# Side-chain swaps in a nanobody against a glutaredoxin-domain protein

Target, a glutaredoxin domain-containing protein from Verrucomicrobiota: MHRNTPTLYIQSGSHACREAMAFFAQHGVSLDVRKVDDSPQNLQRLLEVTEQTETPTFVYKDCIITDFTIEEFLDEIQTYPDILRDLGLSLEALED

Starting nanobody: QVQLVESGGGLVQPGGSLRLSCAASGIDFSLSSSGWYRQAPGKQRELVARSTASGITNYADSVKGRFTISRDNDKSTVYLQMNSLKPEDTAVYYCNINYFDEETEGMYDSWGQGTQVTVSS

Folding the sequences together gives this model.
């Protein structure tokens, strides 16, 4: 489970998914991006791991954040300081 | 297609300065993050400096106080000002840019081909 790159489940044409991907790219966060709308395997994996199918959904180690805006992502991820460090994110830089 | 053009490397004496440039085309540079990495012979590629799209910077400990990363969104260019150069700074320096492509709705990163920096007396 714990290993390399975080996974981001997305669907095409979603405003929230585009905003999430843009945010992670702007902050240099590497992700394994998986589209669920054209891959039955990605959708099935999302359901198995998170017990739901909403997007965007972030999965890394023991951290699962589903159906988020970036504001909600930041509120949740701050309770995982080890994961923030692995992502290279600083809450001080992001609050601006 | 994203294209990165690196320049500014060369041969310099210890204590000297160089300024590396990496010009990007084919993306909205203002929404990208970018950085400089280096690889010396026989060593792993390592981070030198990185800048988020908003200009938040991060440096390797070995270069803090001597190197400065900056960006010029109007020219779609990221720079590395290298001062007080030491022989251990000798390496091939690579530009890296992370970006989101609206058309494909995908996240990508691109690497330059590298520019040699040699610091010797």
């Amino acid at each position: 489970m714990h290993r390399n790159t975080p996974t981001l489940y997305i669907q095409s044409g979603s405003h929230a998914c585009r905003e999430a991907m843009a945010f992670f790219a702007q902050h240099g966060v590497s992700l394994d991006v998986r589209k669920v709308d054209d891959s039955p395997q990605n959708l099935q994996r999302l359901l198995e791991v998170t017990e739901q199918t909403e997007t965007p959904t972030f999965v890394y180690k023991d951290c699962i954040i589903t159906d988020f805006t970036i504001e909600e992502f930041l509120d949740e991820i701050q309770t995982y300081p080890d994961i923030l460090r692995d992502l290279g994110l600083s809450l001080e830089a992001l609050e601006d | 297609q994203v294209q990165l053009v690196e320049s500014g490397g060369g041969l310099v004496q210890p204590g000297g300065s160089l300024r590396l440039s990496c010009a990007a085309s084919g993306i909205d540079f203002s929404l990208s993050s970018s950085g400089w990495y280096r690889q010396a012979p026989g060593k792993q590629r390592e981070l030198v400096a990185r800048s988020t799209a908003s200009g938040i910077t991060n440096y390797a400990d070995s270069v803090k106080g001597r190197f400065t990363i900056s960006r010029d969104n109007d020219k779609s260019t990221v720079y590395l000002q290298m001062n007080s150069l030491k022989p251990e700074d000798t390496a091939v320096y690579y530009c890296n840019i992370n970006y989101f492509d609206e058309e494909t709705e995908g996240m990508y990163d691109s690497w330059g081909q590298g520019t040699q920096v040699t610091v010797s007396s």

The site comprised the target's helix from Arg18 to His27, the following loop and strand from Gly28 to Lys35, and flanking residues including Ser12, Gly13 and Ala93. Numbering is sequential along each chain, not by an antibody scheme. All structures and outcomes here were computed, and no affinity was measured.

## CDR1 beside the target helix

Round 1 made the swap L31Y in the starting design, whose Leu31 rested against target Gln26. The swap was predicted to weaken binding. No reliable pose emerged, leaving the cause unclear, although the ring may have been hard to accommodate.

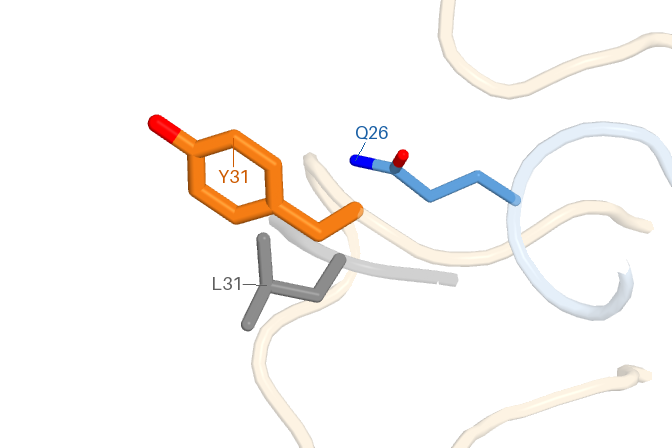
L31Y beside target Gln26, with the old side chain gray, the new one orange and the target blue. Dashes in these pictures mark polar contacts in a single prediction; only those that persist from model to model count as bonds in the text.

Round 2 tried L31D, placing a small, charged side chain where leucine met target Gln26. Predicted binding was about unchanged, and leucine stayed. Aspartate only grazed Gln26, suggesting that leucine's packing there contributed little.

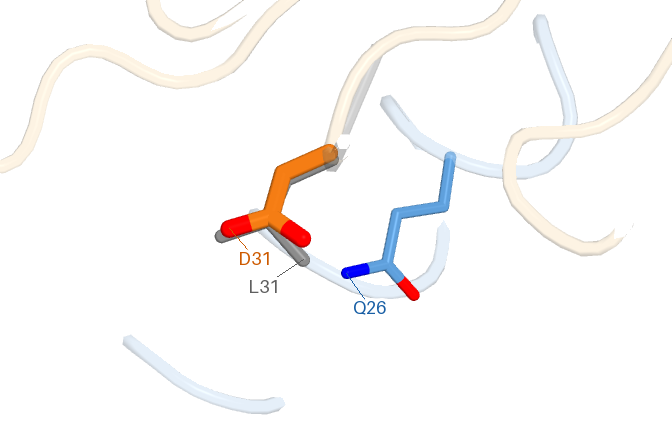
L31D beside target Gln26.

In round 3, L31I replaced the same leucine against target Gln26 with its isomer. The variant scored below the running best and could not be placed reliably. Since size and hydrophobicity were preserved, branching next to the backbone may have been the difficulty.

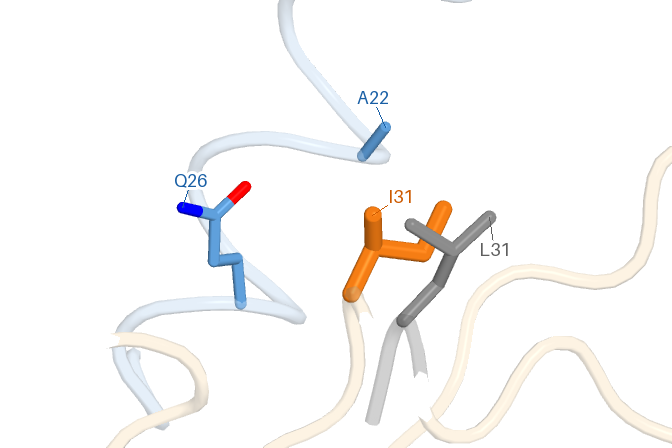
L31I with target Ala22 and Gln26.

## CDR3 along the helix

Round 4 introduced E105H. Binder Glu105 lay against target Arg18, formed a salt bridge with it and hydrogen-bonded to the backbone of target Gly13. The swap was predicted to impair binding severely, and no dependable pose remained. Histidine, bulkier and usually neutral, probably could not replace a carboxylate serving both partners.

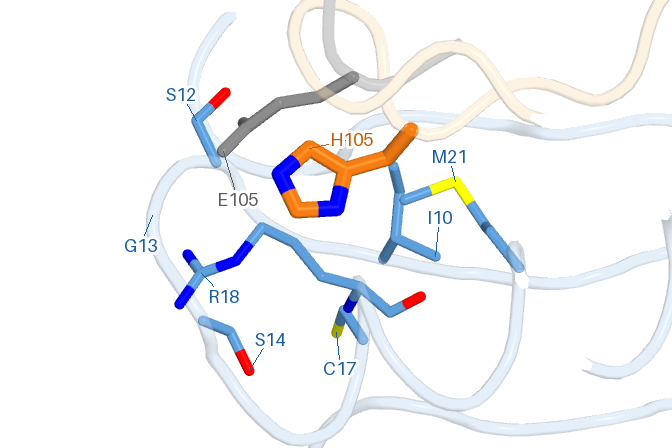
E105H laid onto the earlier pose, with target residues including Ser12, Gly13 and Arg18.

Round 5 tested E102W, at a binder glutamate that only brushed target Arg18. The result was a poorer predicted binder with an uncertain pose. So faint a contact did not explain the loss; tryptophan may have disturbed the loop's shape.

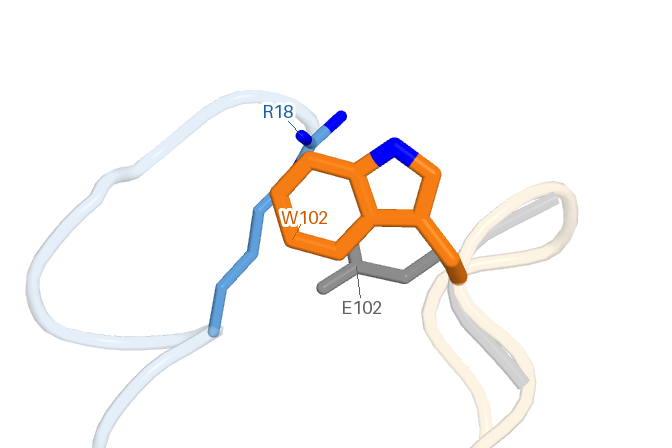
E102W near target Arg18.

In round 6, N98G removed a binder side chain in marginal contact with target Ala25 and Gly28. This was predicted to strengthen binding, and the variant became the running best. Gly98 hardly reached Ala25, but binder Arg50 gained a hydrogen bond to the Gly28 backbone. Removing asparagine may have let neighbouring residues settle against the target.

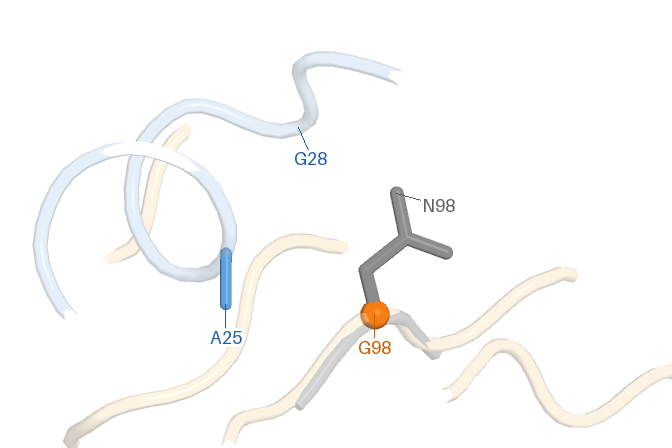
N98G with target Ala25 and Gly28.

Round 7 combined F100Y and T104V. Binder Phe100 sat on target Arg18, Met21 and Ala22, while Thr104 lightly touched target Lys35. The pair scored below the running best. Tyr100 kept the same partners and Val104 had no persistent contact, but this round alone could not apportion the loss.

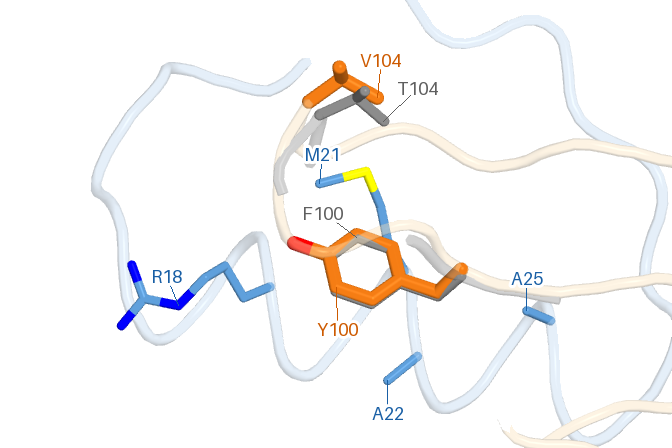
F100Y and T104V with target Arg18, Met21, Ala22 and Ala25.

## The helix face and its C-terminal end

Round 8 paired L31V with S33L in CDR1. Binder Leu31 now only skimmed target Gln26, whereas Ser33 hydrogen-bonded to the backbone of target Ala25 and Gly28. Together the swaps were predicted to weaken binding greatly, leaving no credible pose. Loss of the serine hydroxyl was a plausible cause, though valine, branched like the earlier isoleucine, may have contributed.

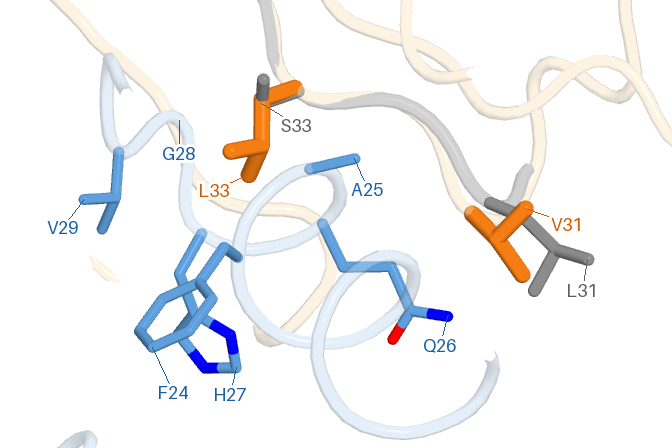
L31V and S33L laid onto the earlier pose, with target Phe24 through Val29.

Round 9 applied F100Y alone, adding a hydroxyl to the ring that covered target Arg18, Met21 and Ala22. The variant was a poorer predicted binder. Tyrosine retained those contacts, but binder Glu105 no longer lay against Arg18, so the hydroxyl may have unsettled the arrangement around that arginine.

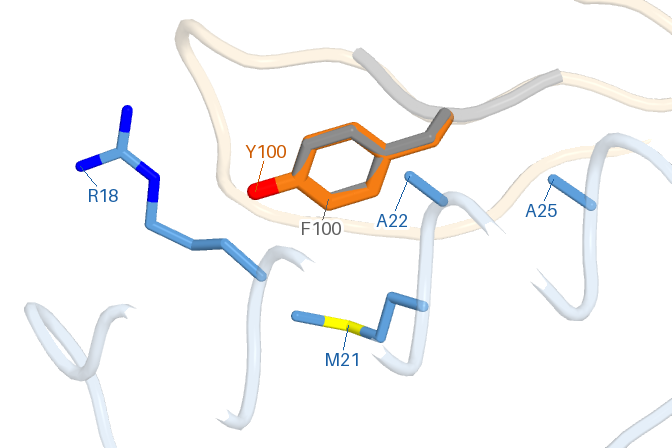
F100Y with target Arg18, Met21, Ala22 and Ala25.

Round 10 made A53Q in CDR2, where alanine contacted target Gln26 and shared a backbone-to-backbone hydrogen bond with it. The design scored above the running best and was carried forward. Gln53 kept both interactions, and hydrogen bonds appeared from the backbones of binder Ser30, Ser33 and Thr104 to target Gln26, Ala25 and Lys35, respectively. The benefit may have come from better seating of the whole nanobody.

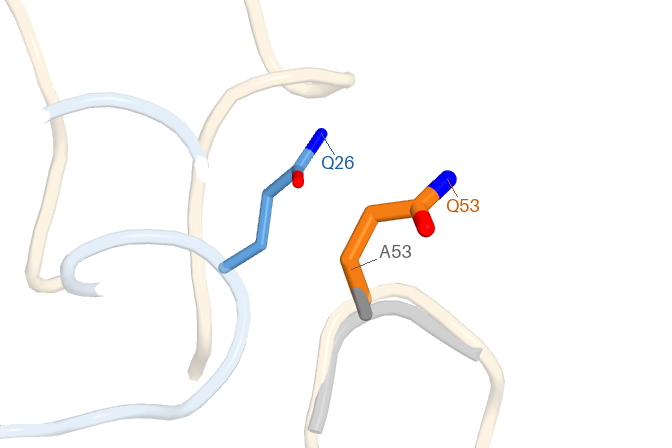
A53Q beside target Gln26.

## Loop residues around the helix

In round 11, Y99S shortened a CDR3 tyrosine that scarcely contacted target Ala25. The swap was predicted to impair binding sharply, and the complex could not be modelled with confidence. Target contacts did not account for this; the ring may have supported CDR3 from within the nanobody.

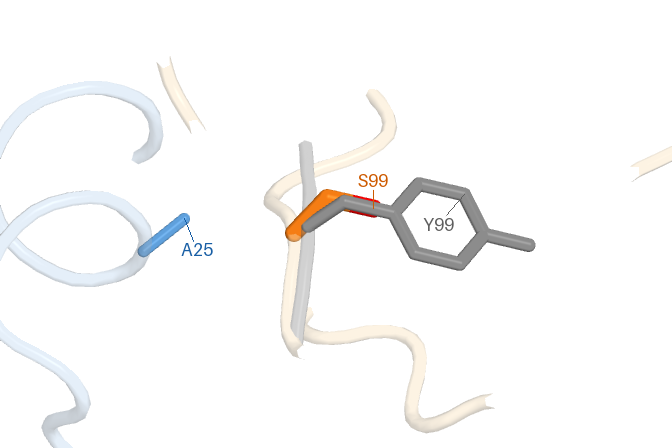
Y99S laid onto the earlier pose, near target Ala25.

Round 12 tested E102P. By then, binder Glu102 made both a salt bridge and a backbone hydrogen bond with target Arg18. The variant scored level with the running best and was not adopted. Proline kept only the hydrogen bond, suggesting that the charge was dispensable or that added rigidity offset its loss.

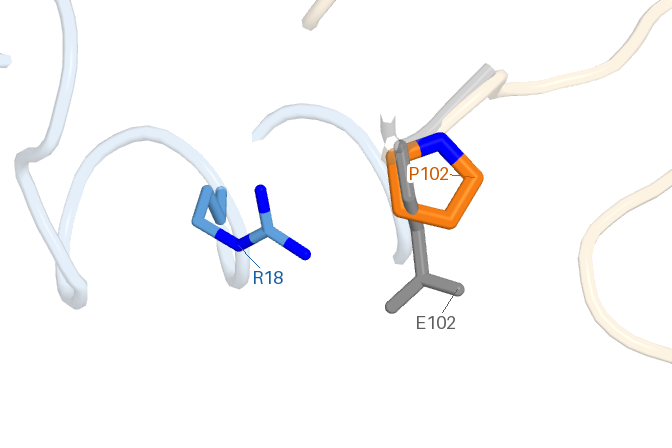
E102P beside target Arg18.

Round 13 tried E102D, shortening the glutamate paired with target Arg18 while preserving its charge. This gave a far poorer predicted binder without a trustworthy pose. Because proline had been tolerated, a broken salt bridge alone was an unlikely explanation; aspartate may have favored another loop conformation.

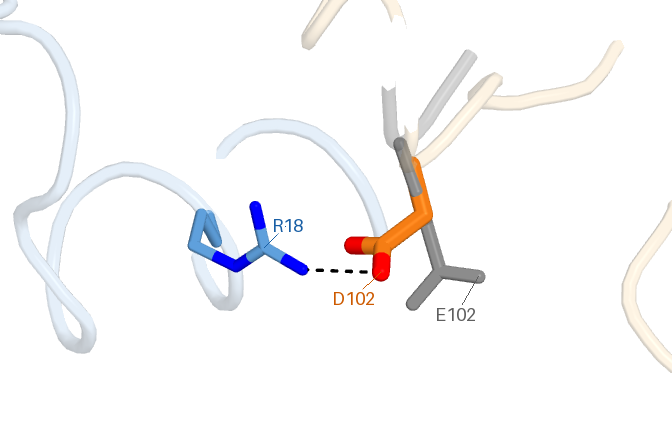
E102D beside target Arg18.

Round 14 introduced L31F, where the binder's leucine lightly touched target Ala22, Ala25 and Gln26. The design scored far below the running best, with no reliable placement. Like the tyrosine result, this suggested that an aromatic ring fitted poorly here.

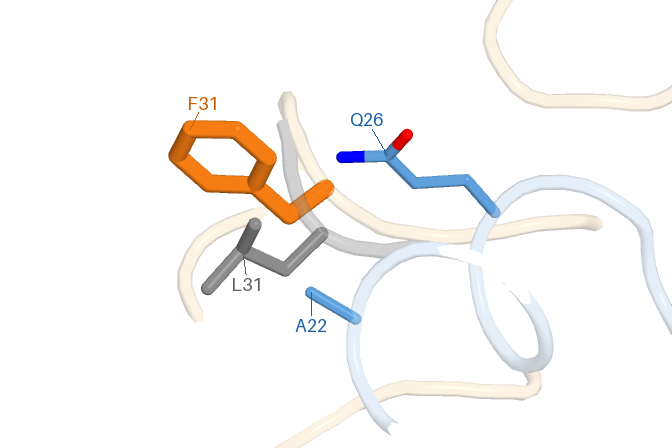
L31F with target Ala22 and Gln26.

## The target's loop and strand

In round 15, T104Y replaced the binder threonine whose backbone hydrogen-bonded to target Lys35. The swap was predicted to weaken binding substantially, and no convincing pose was found. Tyrosine could in principle make the same backbone bond, so its bulk may have displaced this part of CDR3.

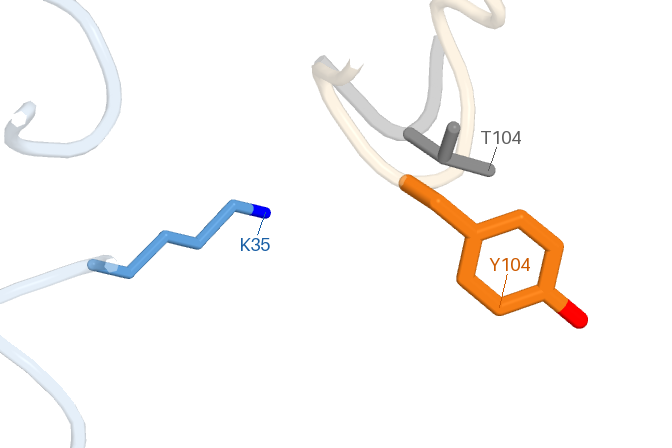
T104Y laid onto the earlier pose, beside target Lys35.

Round 16 combined G98W and M107L. Binder Gly98 just reached target Ala25, while Met107 nestled among target Met21, Phe24, Ala25, Leu31 and Val33. The pair was predicted to improve binding, and both swaps entered the running best.

Trp98 lay across target Ala25, Gly28, Val29 and Ser30 and hydrogen-bonded to the backbone of Phe24 and Val29. Leu107 kept methionine's partners except Phe24. The indole plausibly supplied a fit that neither asparagine nor glycine offered, but neither swap was tested alone, so the gain belonged to the pair.

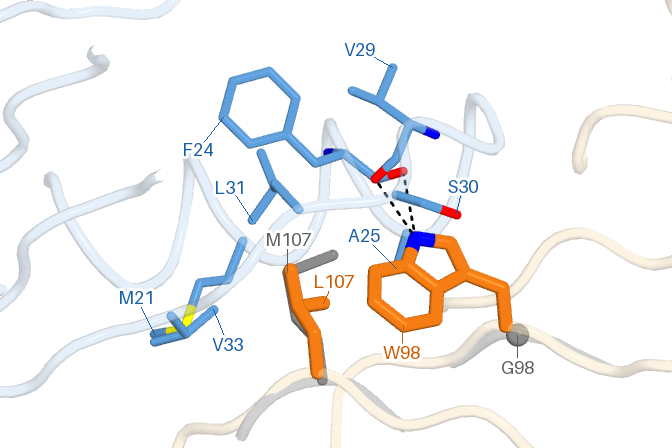
G98W and M107L with target Met21, Phe24, Ala25, Val29, Ser30, Leu31 and Val33.

## Helix contacts from CDR3 and CDR2

Round 17 made F100L, removing the aromatic ring from against target Arg18, Met21 and Ala22. Predicted binding held about steady, and phenylalanine was retained. Leucine contacted only Met21 and Ala22, while binder Glu105 moved its salt bridge from target Arg18 to Lys35 and gained a hydrogen bond to target Ser12. That rearrangement may have compensated for the smaller side chain.

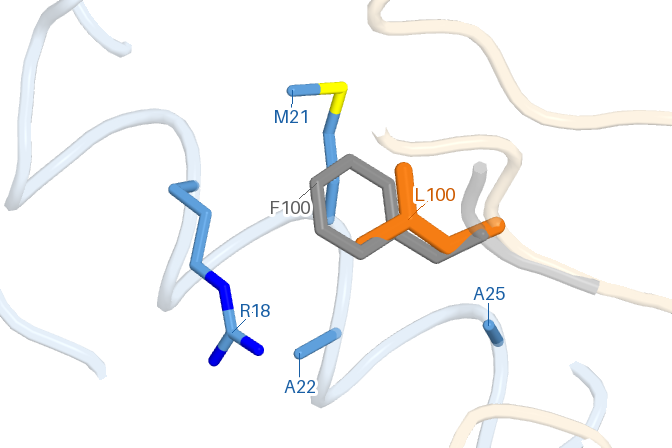
F100L with target Arg18, Met21, Ala22 and Ala25.

Round 18 tested Q53S, at the binder glutamine that leaned on target Gln26 and bonded to it backbone to backbone. The variant scored about the same as the running best, which stayed unchanged. Serine preserved both interactions, implying that a long side chain was unnecessary. Alanine had also made them, so they did not explain its lower standing.

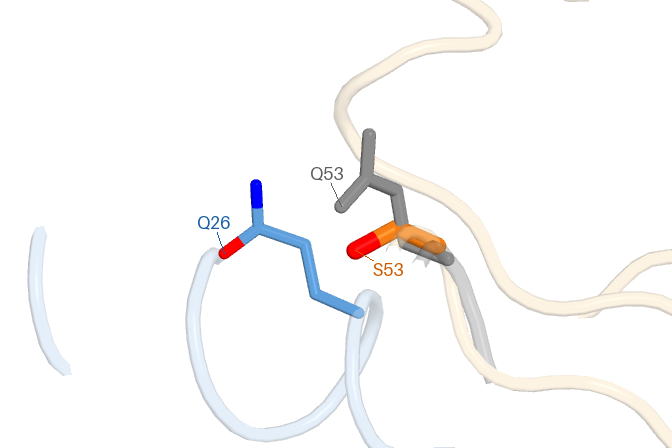
Q53S beside target Gln26.

## What the target wants from a binder

The best design carried A53Q, N98W (by way of glycine) and M107L. It was a far better predicted binder than the start, with a confidently modelled interface.

Its sequence: QVQLVESGGGLVQPGGSLRLSCAASGIDFSLSSSGWYRQAPGKQRELVARSTQSGITNYADSVKGRFTISRDNDKSTVYLQMNSLKPEDTAVYYCNIWYFDEETEGLYDSWGQGTQVTVSS

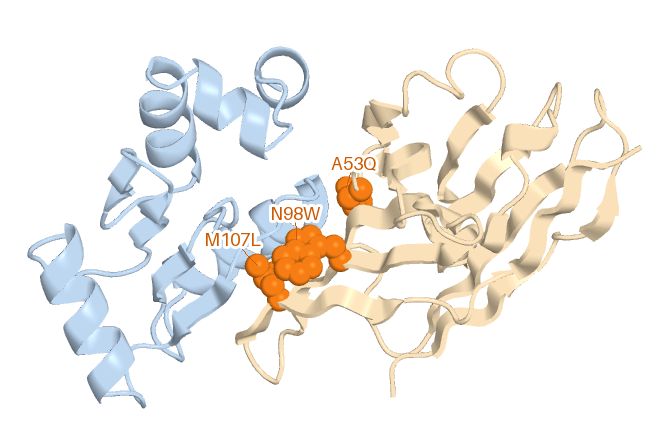
The final complex, with the target pale blue, the binder pale orange and side chains that differ from the start as orange spheres.

The predictions favored a binder that hydrogen-bonded to the exposed backbone at the end of the target helix, using Ser33, Trp98 and the backbone of position 53, where glutamine or serine served. They also favored hydrophobic cover over target Met21, Ala22, Ala25, Leu31 and Val33, supplied by phenylalanine or leucine at binder position 100 and by Leu107 together with Trp98. Glutamate suited binder position 105, within reach of target Gly13 and a positive partner, Arg18 or Lys35.

In the binder, the predictions disfavored aromatic residues or isoleucine at 31, Val31 combined with Leu33, serine at 99, tyrosine at 100 or 104, aspartate or tryptophan at 102, and histidine at 105. Several of these positions made little contact with the target, so a sparse contact was no assurance that a residue could be swapped freely.